Side-chain substitutions in a nanobody against a bacterial cold-shock protein

Target, a bacterial cold-shock protein: MSQGTVKWFNPAKGYGFITPDEGGTDVFVHFSALDASLTRNGERNLAEGQRVEFQIISGQKGPQAEQVQLV

Starting binder, a nanobody (VHH): EVQLVESGGGLVQPGRSLTLSCAASGFTIKDYYLGWYRQAPGKQRELVAAIYDGFLYYADSVKGRFTISRDNAKNSIYLQMNSLRPEDTALYYCAANLPEGEGRDYWGQGTQVTVSS

The two are predicted to dock like this:
Amino acid sequence: MSQGTVKWFNPAKGYGFITPDEGGTDVFVHFSALDASLTRNGERNLAEGQRVEFQIISGQKGPQAEQVQLV
Amino acid sequence: EVQLVESGGGLVQPGRSLTLSCAASGFTIKDYYLGWYRQAPGKQRELVAAIYDGFLYYADSVKGRFTISRDNAKNSIYLQMNSLRPEDTALYYCAANLPEGEGRDYWGQGTQVTVSS
Repeated sequence: MSQGTVKWFNPAKGYGFITPDEGGTDVFVHFSALDASLTRNGERNLAEGQRVEFQIISGQKGPQAEQVQLV
Repeated sequence: EVQLVESGGGLVQPGRSLTLSCAASGFTIKDYYLGWYRQAPGKQRELVAAIYDGFLYYADSVKGRFTISRDNAKNSIYLQMNSLRPEDTALYYCAANLPEGEGRDYWGQGTQVTVSS
């Protein structure tokens, strides 16, 4: 599991990016990758500055997050 | 000027198929988060399918029936809709969102899909 800080997440669009602690390219995160514990008012969201841990998978243009949960 | 133009909607019977198209101009779609949304009368707009750099998302109500795709050479995205149901009746919009920041959303005008016997 990697750790990082949410750079931004737009709840209306359902996606955002995480700045990984190890450095490198920001990690794409979609709301469907968030653990159920991140649900608020029936929606899975993140907020800028939240500390998260996640699995990184390779996308064609860069890393993508899965299994995202709070640290 | 940025434009997204949807086409391919229509009136079809249940169980039939439609392909929606969305032609983009004024920007190159390949680096954007792209989605199909729909809004039925009296309901909130919902995300139906999304694509970003190989990532795919489908709403549970359409999984296995709808397929989003894109053609970077034609600067277009598509929604193949199979096994259509009356509850799929809605105005369908394509949208493009920048992958970073709270940049501008780009939306099409919508194309109507009506599924009725």

The site centered on the target's Tyr15, Phe17, Phe28 and His30, an aromatic patch on its β-strands. Beside it lay Phe31 and Ser32 in a helix, and Lys13, Gln60 and Lys61 in loops. The starting binder covered the patch with Tyr33 from CDR1, Tyr52, Phe55 and Tyr57 from CDR2, and Asn97 and Pro99 from CDR3. Its Asp31 and Asp105 formed salt bridges with target Lys61 and Lys13, respectively. Numbering is sequential along each chain and follows no antibody scheme.

Every structure and binding outcome described here was computed rather than measured. Each variant was built from, and compared with, the best design so far, called the reference.

1. With arginine in place of Tyr52 and tryptophan in place of Tyr57, both in CDR2, predicted binding went down. Tyr52 had rested against target Phe28, and Tyr57 against target His30, Phe31 and Ser32. The variant could not be placed reliably on the target, so its contacts were unknown, and neither substitution could be blamed individually.

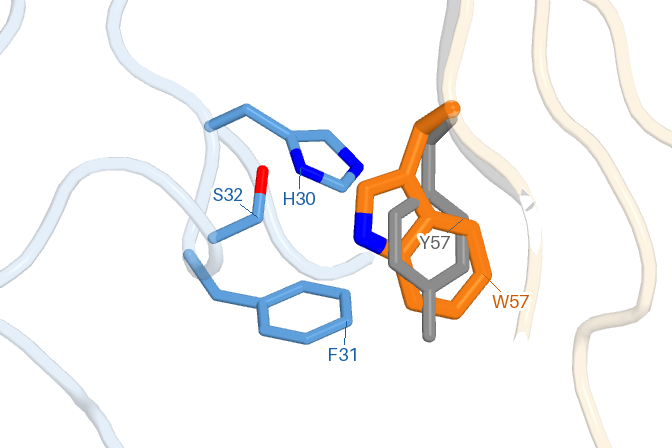
Tryptophan in place of Tyr57, overlaid on the earlier pose near target His30, Phe31 and Ser32, with the old side chain gray, the new one orange and target residues blue. Throughout, dashed lines are the polar contacts of just the one model drawn; only those that persist from model to model count as bonds in the text.

2. Carrying arginine in place of Tyr33 in CDR1 and valine in place of Leu98 in CDR3, the binder was predicted to underperform the reference. Tyr33 had nestled among target Tyr15, Phe28 and His30 and hydrogen-bonded to the histidine, while Leu98 had bonded to Tyr15 through its backbone. No dependable arrangement emerged. Putting a flexible, charged chain among the rings was plausibly the more disruptive change.

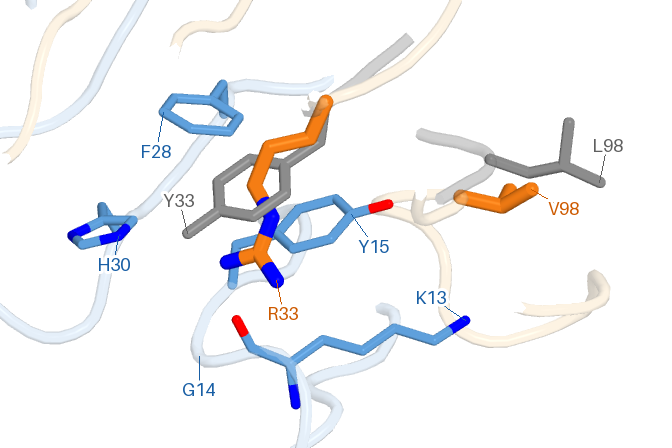
Arginine in place of Tyr33 and valine in place of Leu98, overlaid on the earlier pose near target Tyr15, Phe28 and His30.

3. Relative to the reference, leucine in place of Tyr33 with phenylalanine in place of Gly101 seemed to disfavor the modelled complex. Gly101, in CDR3, had made no consistent target contact, and the variant's binding geometry was uncertain. Leucine is hydrophobic but cannot supply tyrosine's side-chain hydrogen bond, although the added bulk at 101 may also have mattered.

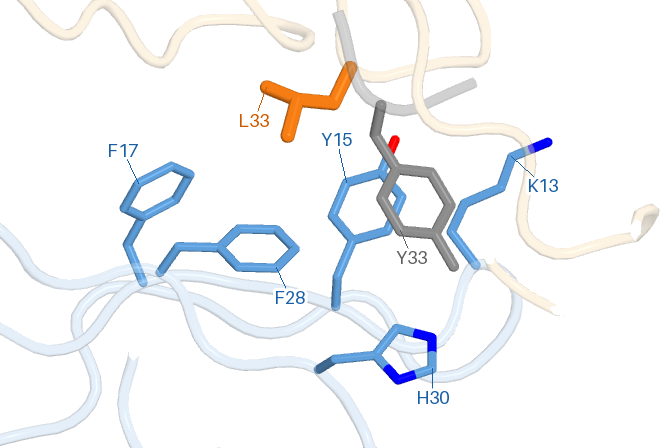
Leucine in place of Tyr33, with target Tyr15, Phe17, Phe28 and His30.

4. Computed binding fell with valine in place of Tyr33 as the only substitution. The binder again lacked a well-defined position, and this time the loss could be assigned to residue 33. A short, branched side chain probably could not span target Tyr15, Phe28 and His30 as the tyrosine had.

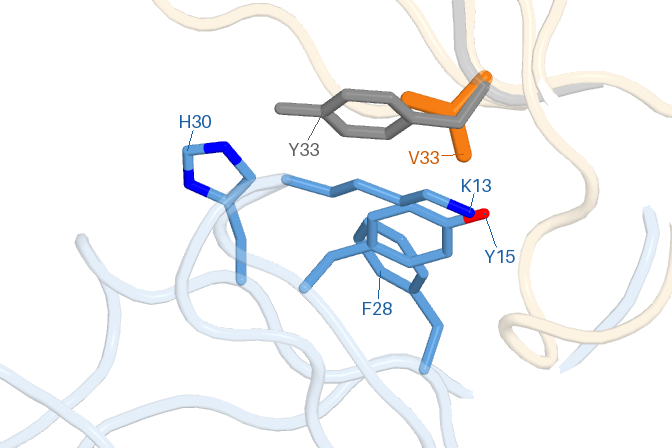
Valine in place of Tyr33, overlaid on the earlier pose near target Tyr15, Phe28 and His30.

5. With tryptophan in place of Tyr57 on its own, the binder was expected to fall short of the reference. No trustworthy pose was found, even with binder Tyr52 intact. Aromatic character alone was evidently insufficient beside target His30, Phe31 and Ser32, where the larger indole may have fitted poorly.

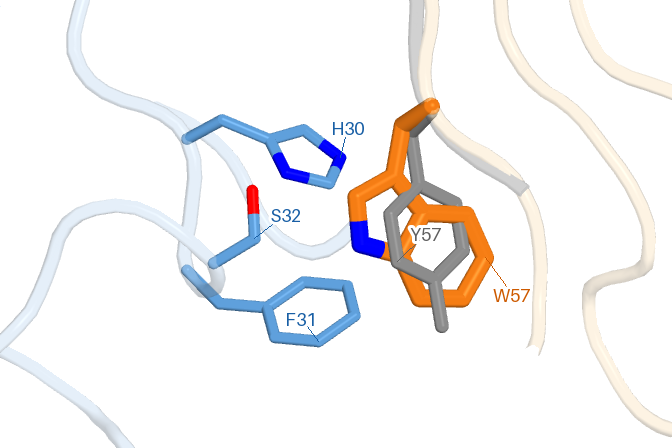
Tryptophan in place of Tyr57, overlaid on the earlier pose beside target His30, Phe31 and Ser32.

6. Tryptophan in place of both Tyr33 and Gly101 was predicted to disfavor complex formation. The model was too uncertain to show whether Trp33 inherited the contacts with target Tyr15, Phe28 and His30. Crowding at either substituted position was a possible cause, and the starting design remained the reference.

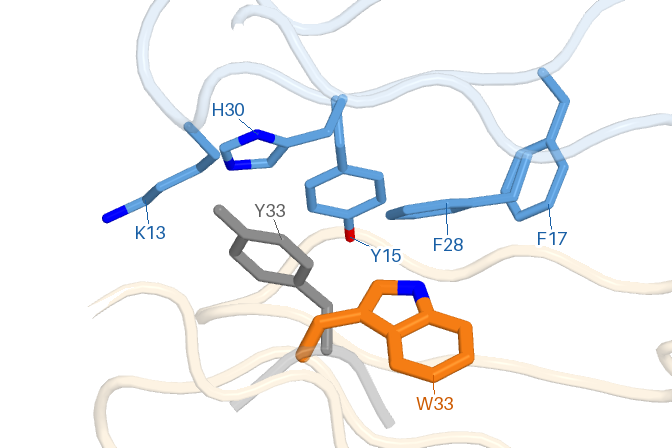
Tryptophan in place of Tyr33, with target Tyr15, Phe17, Phe28 and His30.

7. With glutamate in place of both Leu98 and Gly101 in CDR3, predicted binding went up sharply. Glu98 kept the backbone hydrogen bond to target Tyr15, and Glu101 lay against target Trp8, where glycine had had no steady partner. Glu101 also came near target Glu48, a like charge that would ordinarily repel it. The new packing may have outweighed that cost, but neither glutamate was tested alone. Both were carried forward in the new reference.

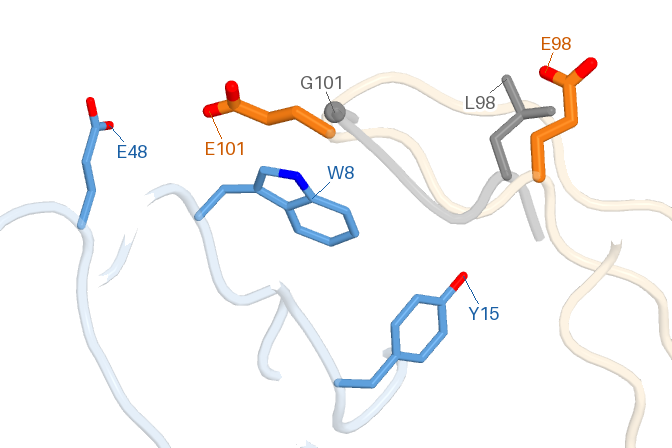
Glutamate in place of Leu98 and Gly101, with target Trp8, Tyr15 and Glu48.

8. Given glutamate in place of Tyr33 and valine in place of Pro99, the binder was predicted to trail the new reference by a wide margin. Val99 still touched target Phe17 and also reached Tyr15. Glu33, however, kept only target Tyr15, losing Phe28, His30 and the hydrogen bond. Binder Tyr52 lost the reference's contact with target Phe17, and binder Asn97 left target Tyr15. A carboxylate probably made a poor partner for the aromatic patch.

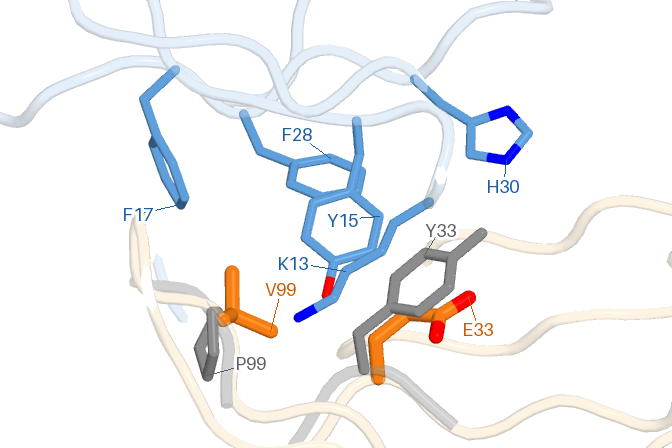
Glutamate in place of Tyr33 and valine in place of Pro99, with target Tyr15, Phe17, Phe28 and His30.

9. Isoleucine in place of Tyr57 with glycine in place of Asn97 seemed to strongly disfavor the modelled complex. The isoleucine reached target His30 but neither Phe31 nor Ser32. Gly97 only grazed target Tyr15, whereas asparagine had leaned on both it and Lys13. Binder Phe55 also moved from target Phe28 and His30 to the target's Ile57 and Gly59, suggesting that smaller side chains can unsettle their neighbors.

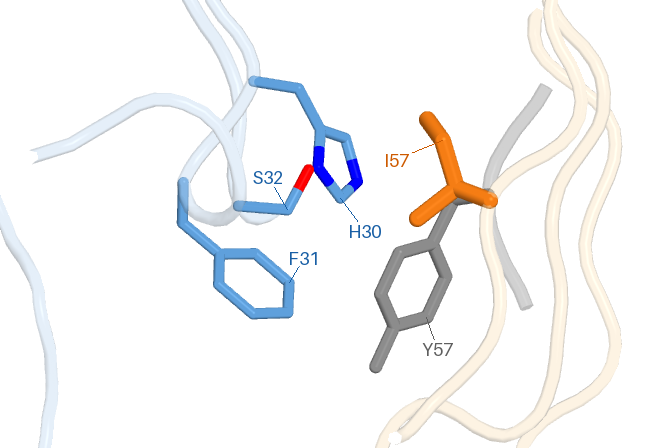
Isoleucine in place of Tyr57, with target His30, Phe31 and Ser32.

10. Predicted binding declined with tryptophan in place of Glu98 and tyrosine in place of Pro99. Position 98 retained its backbone bond to target Tyr15, and position 99 its contact with target Phe17. Farther along CDR3, Glu101 no longer approached target Glu48, but Gly103 lost a backbone hydrogen bond to target Lys13. Adding two large rings while removing a rigid proline may have reshaped the loop.

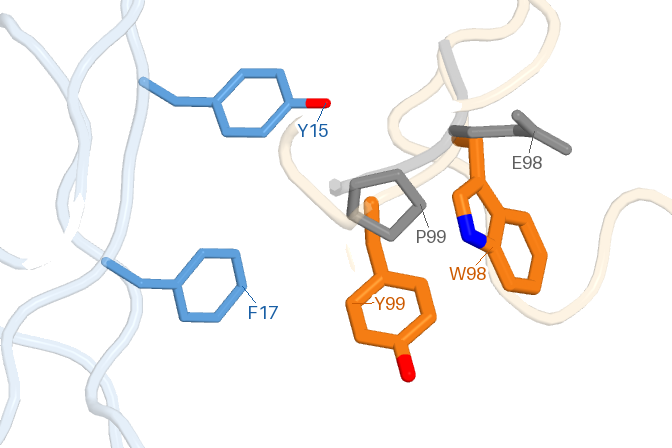
Tryptophan in place of Glu98 and tyrosine in place of Pro99, with target Tyr15 and Phe17.

11. With glycine in place of Lys30 in CDR1, the binder appeared to match the reference in computed binding. The lysine had only brushed target Lys61, and glycine made a backbone hydrogen bond to it. The lysine side chain thus seemed dispensable, but the extra bond brought no clear benefit, and the substitution was not kept.

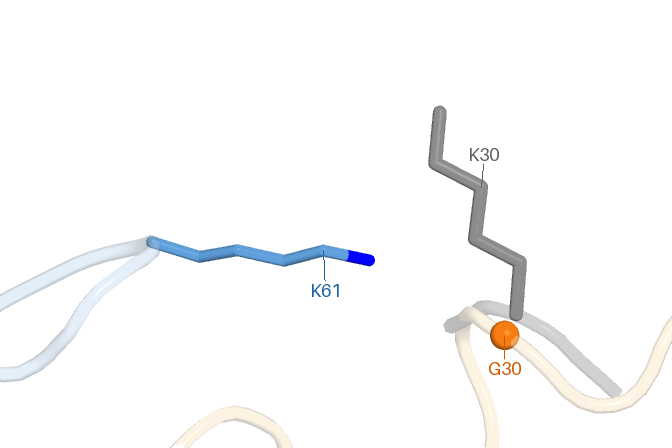
Glycine in place of Lys30, with target Lys61.

12. Arginine in place of Tyr52 with histidine in place of Asn97 was predicted to weigh heavily against complex formation. Each position lost a partner: Arg52 kept target Phe28 but not Phe17, and His97 kept target Tyr15 but not Lys13. Tyrosine's broad face may have bridged the two phenylalanines better than arginine could, though the two effects were not separated.

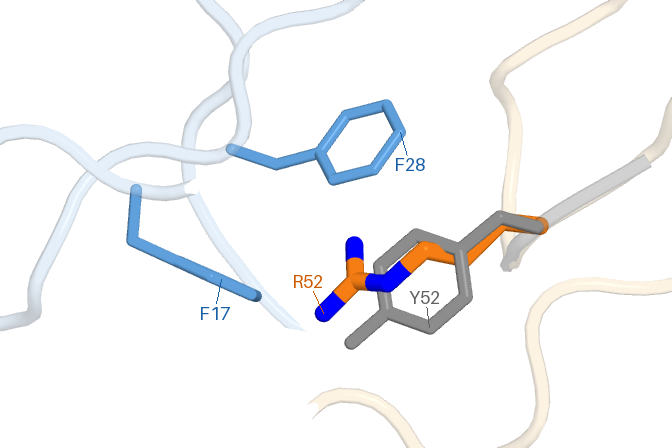
Arginine in place of Tyr52, with target Phe17 and Phe28.

13. With arginine in place of Tyr57, modelled binding dropped steeply. Arg57 stayed against target His30 and gained a hydrogen bond to Gln64 and a salt bridge with Glu66, but gave up Phe31 and Ser32. The whole binder shifted. Its Tyr33 and Tyr37 bonded to the backbone of target Lys13, its Tyr52 traded target Phe17 for Lys61, and its Phe55 left target Phe28 and His30. The new polar bonds apparently could not repay the lost aromatic packing.

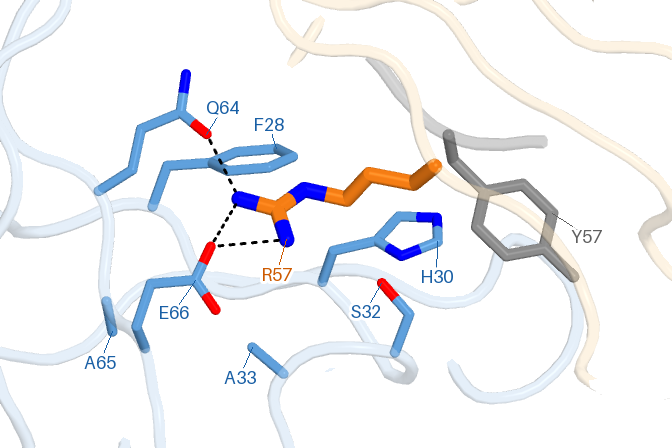
Arginine in place of Tyr57, with target His30, Ser32, Gln64 and Glu66.

14. Bearing methionine in place of Tyr33 and tyrosine in place of Phe55, the binder was expected to fall far below the reference. Both original rings had pressed against target Phe28 and His30, and the variant had no reliably modelled position. Methionine removed the ring and hydroxyl at 33, while the added hydroxyl at 55 may have been hard to accommodate.

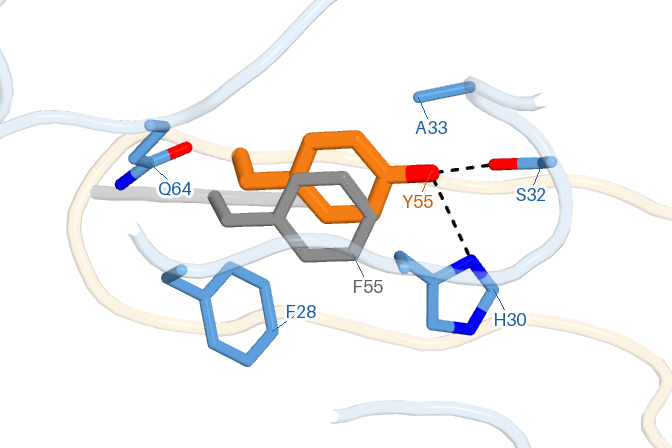
Tyrosine in place of Phe55, with target Phe28, His30, Ser32 and Gln64.

15. Aspartate in place of Phe55 with isoleucine in place of Gly103 seemed to greatly disfavor the computed complex. No credible pose remained to inspect. Aspartate put a charge where a nonpolar ring had met target Phe28 and His30, and isoleucine may have restricted the CDR3 backbone that had bonded to target Lys13. Either could have been responsible.

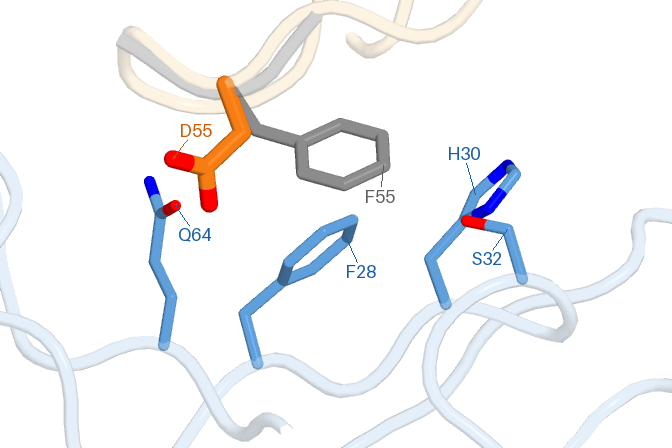
Aspartate in place of Phe55, overlaid on the earlier pose near target Phe28 and His30.

16. Predicted binding fell a long way with glutamine in place of Lys30 and leucine in place of Tyr33. Gln30 made a backbone hydrogen bond to target Lys61, and binder Asp53 and Asp105 gained contacts with target Gly59 and Lys13, respectively. Leu33 held target Tyr15 and Phe28 but lost His30 entirely, while binder Tyr52 lost target Phe17. Since position 30 had tolerated glycine, the leucine was the likelier cause.

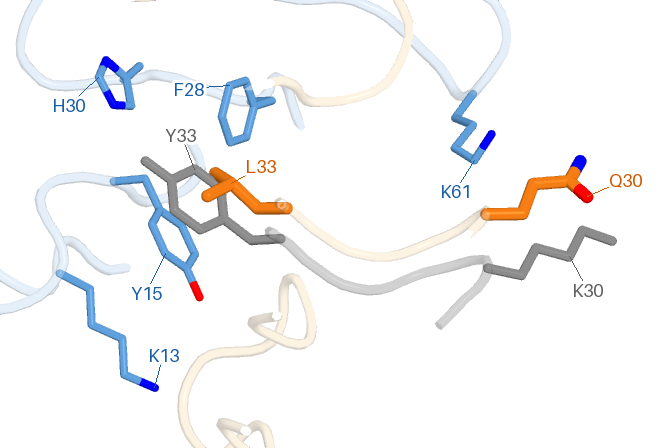
Glutamine in place of Lys30 and leucine in place of Tyr33, with target Tyr15, Phe28, His30 and Lys61.

17. With aspartate in place of Lys30 and methionine in place of Asn97, the binder was predicted to outbind the reference. The contacts did not explain why: Asp30 still only skimmed target Lys61, and Met97 met target Lys13 and Tyr15 as asparagine had. A negative charge near the target's Lys61, or a more hydrophobic chain against its Tyr15, might have helped. Both substitutions entered the reference.

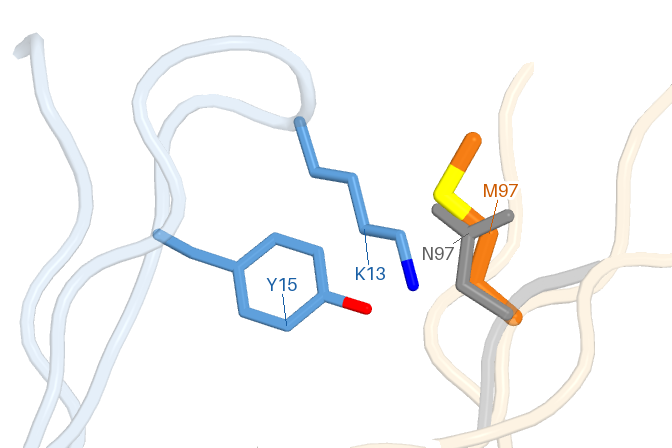
Methionine in place of Asn97, with target Lys13 and Tyr15.

18. Relative to that reference, threonine in place of Gly54 in CDR2 seemed to favor the modelled complex. Glycine had scarcely reached target Gln64, whereas threonine hydrogen-bonded to it and rested against target Gln60. Neighboring binder Asp53 gained contact with target Gly59 and lost a bond to the backbone of target Gly62. A small polar side chain apparently suited this glutamine-lined edge, and it was carried forward.

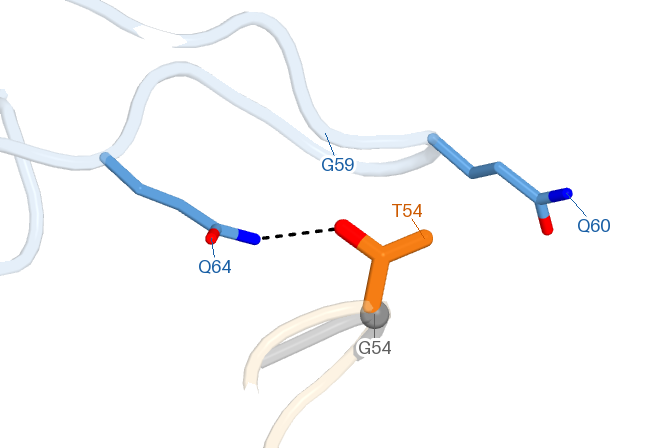
Threonine in place of Gly54, with target Gly59, Gln60 and Gln64.

19. Predicted binding stayed about level with methionine in place of Phe55. Methionine preserved the packing against target Phe28 and His30, and binder Asp53 gained a hydrogen bond to target Gln64. Position 55 therefore seemed to need suitable nonpolar bulk more than a ring. The reference kept its phenylalanine.

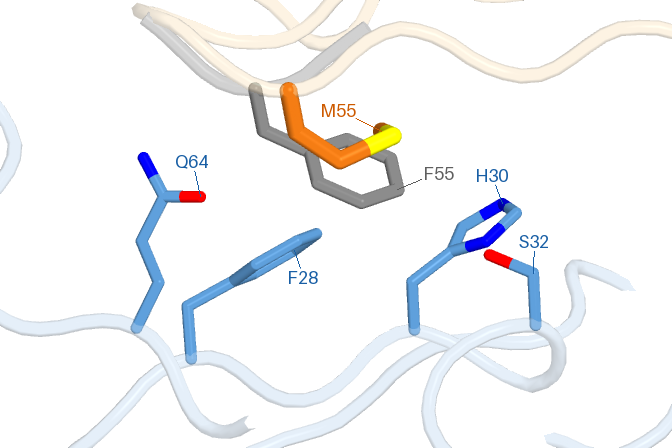
Methionine in place of Phe55, with target Phe28, His30 and Gln64.

The best design overall was variant 18, predicted to bind far better than the start. It carried aspartate in place of Lys30, threonine in place of Gly54, methionine in place of Asn97, and glutamate in place of both Leu98 and Gly101.

Final binder: EVQLVESGGGLVQPGRSLTLSCAASGFTIDDYYLGWYRQAPGKQRELVAAIYDTFLYYADSVKGRFTISRDNAKNSIYLQMNSLRPEDTALYYCAAMEPEEEGRDYWGQGTQVTVSS

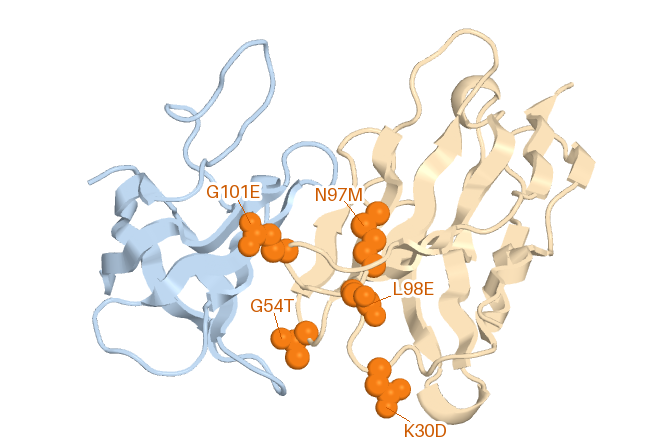
The whole final complex, with the target pale blue, the binder pale orange and the side chains that differ from the start as orange spheres.

Above all, the predictions favored close coverage of the target's aromatic patch. That meant tyrosine at binder position 33 for target Tyr15, Phe28 and His30, tyrosine at 57 for target His30, Phe31 and Ser32, and a nonpolar phenylalanine or methionine at 55. Binder Tyr52 and Pro99, both over target Phe17, also looked worth keeping, although they were changed only in pairs.

Around that core, the predictions favored threonine at binder position 54, facing target Gln60 and Gln64. They also favored binder Glu98 together with Glu101, which reached target Trp8, and binder Asp30 together with Met97. The best design retained its Asp31 and Asp105 salt bridges to the target's lysines, and its Asp53 bonds to the backbone of target Gln60 and Lys61, though these aspartates were never varied. The changes predicted to be worth avoiding were smaller, bulkier or charged replacements for the binder's tyrosines at 33 and 57, even when they brought new hydrogen bonds or a salt bridge.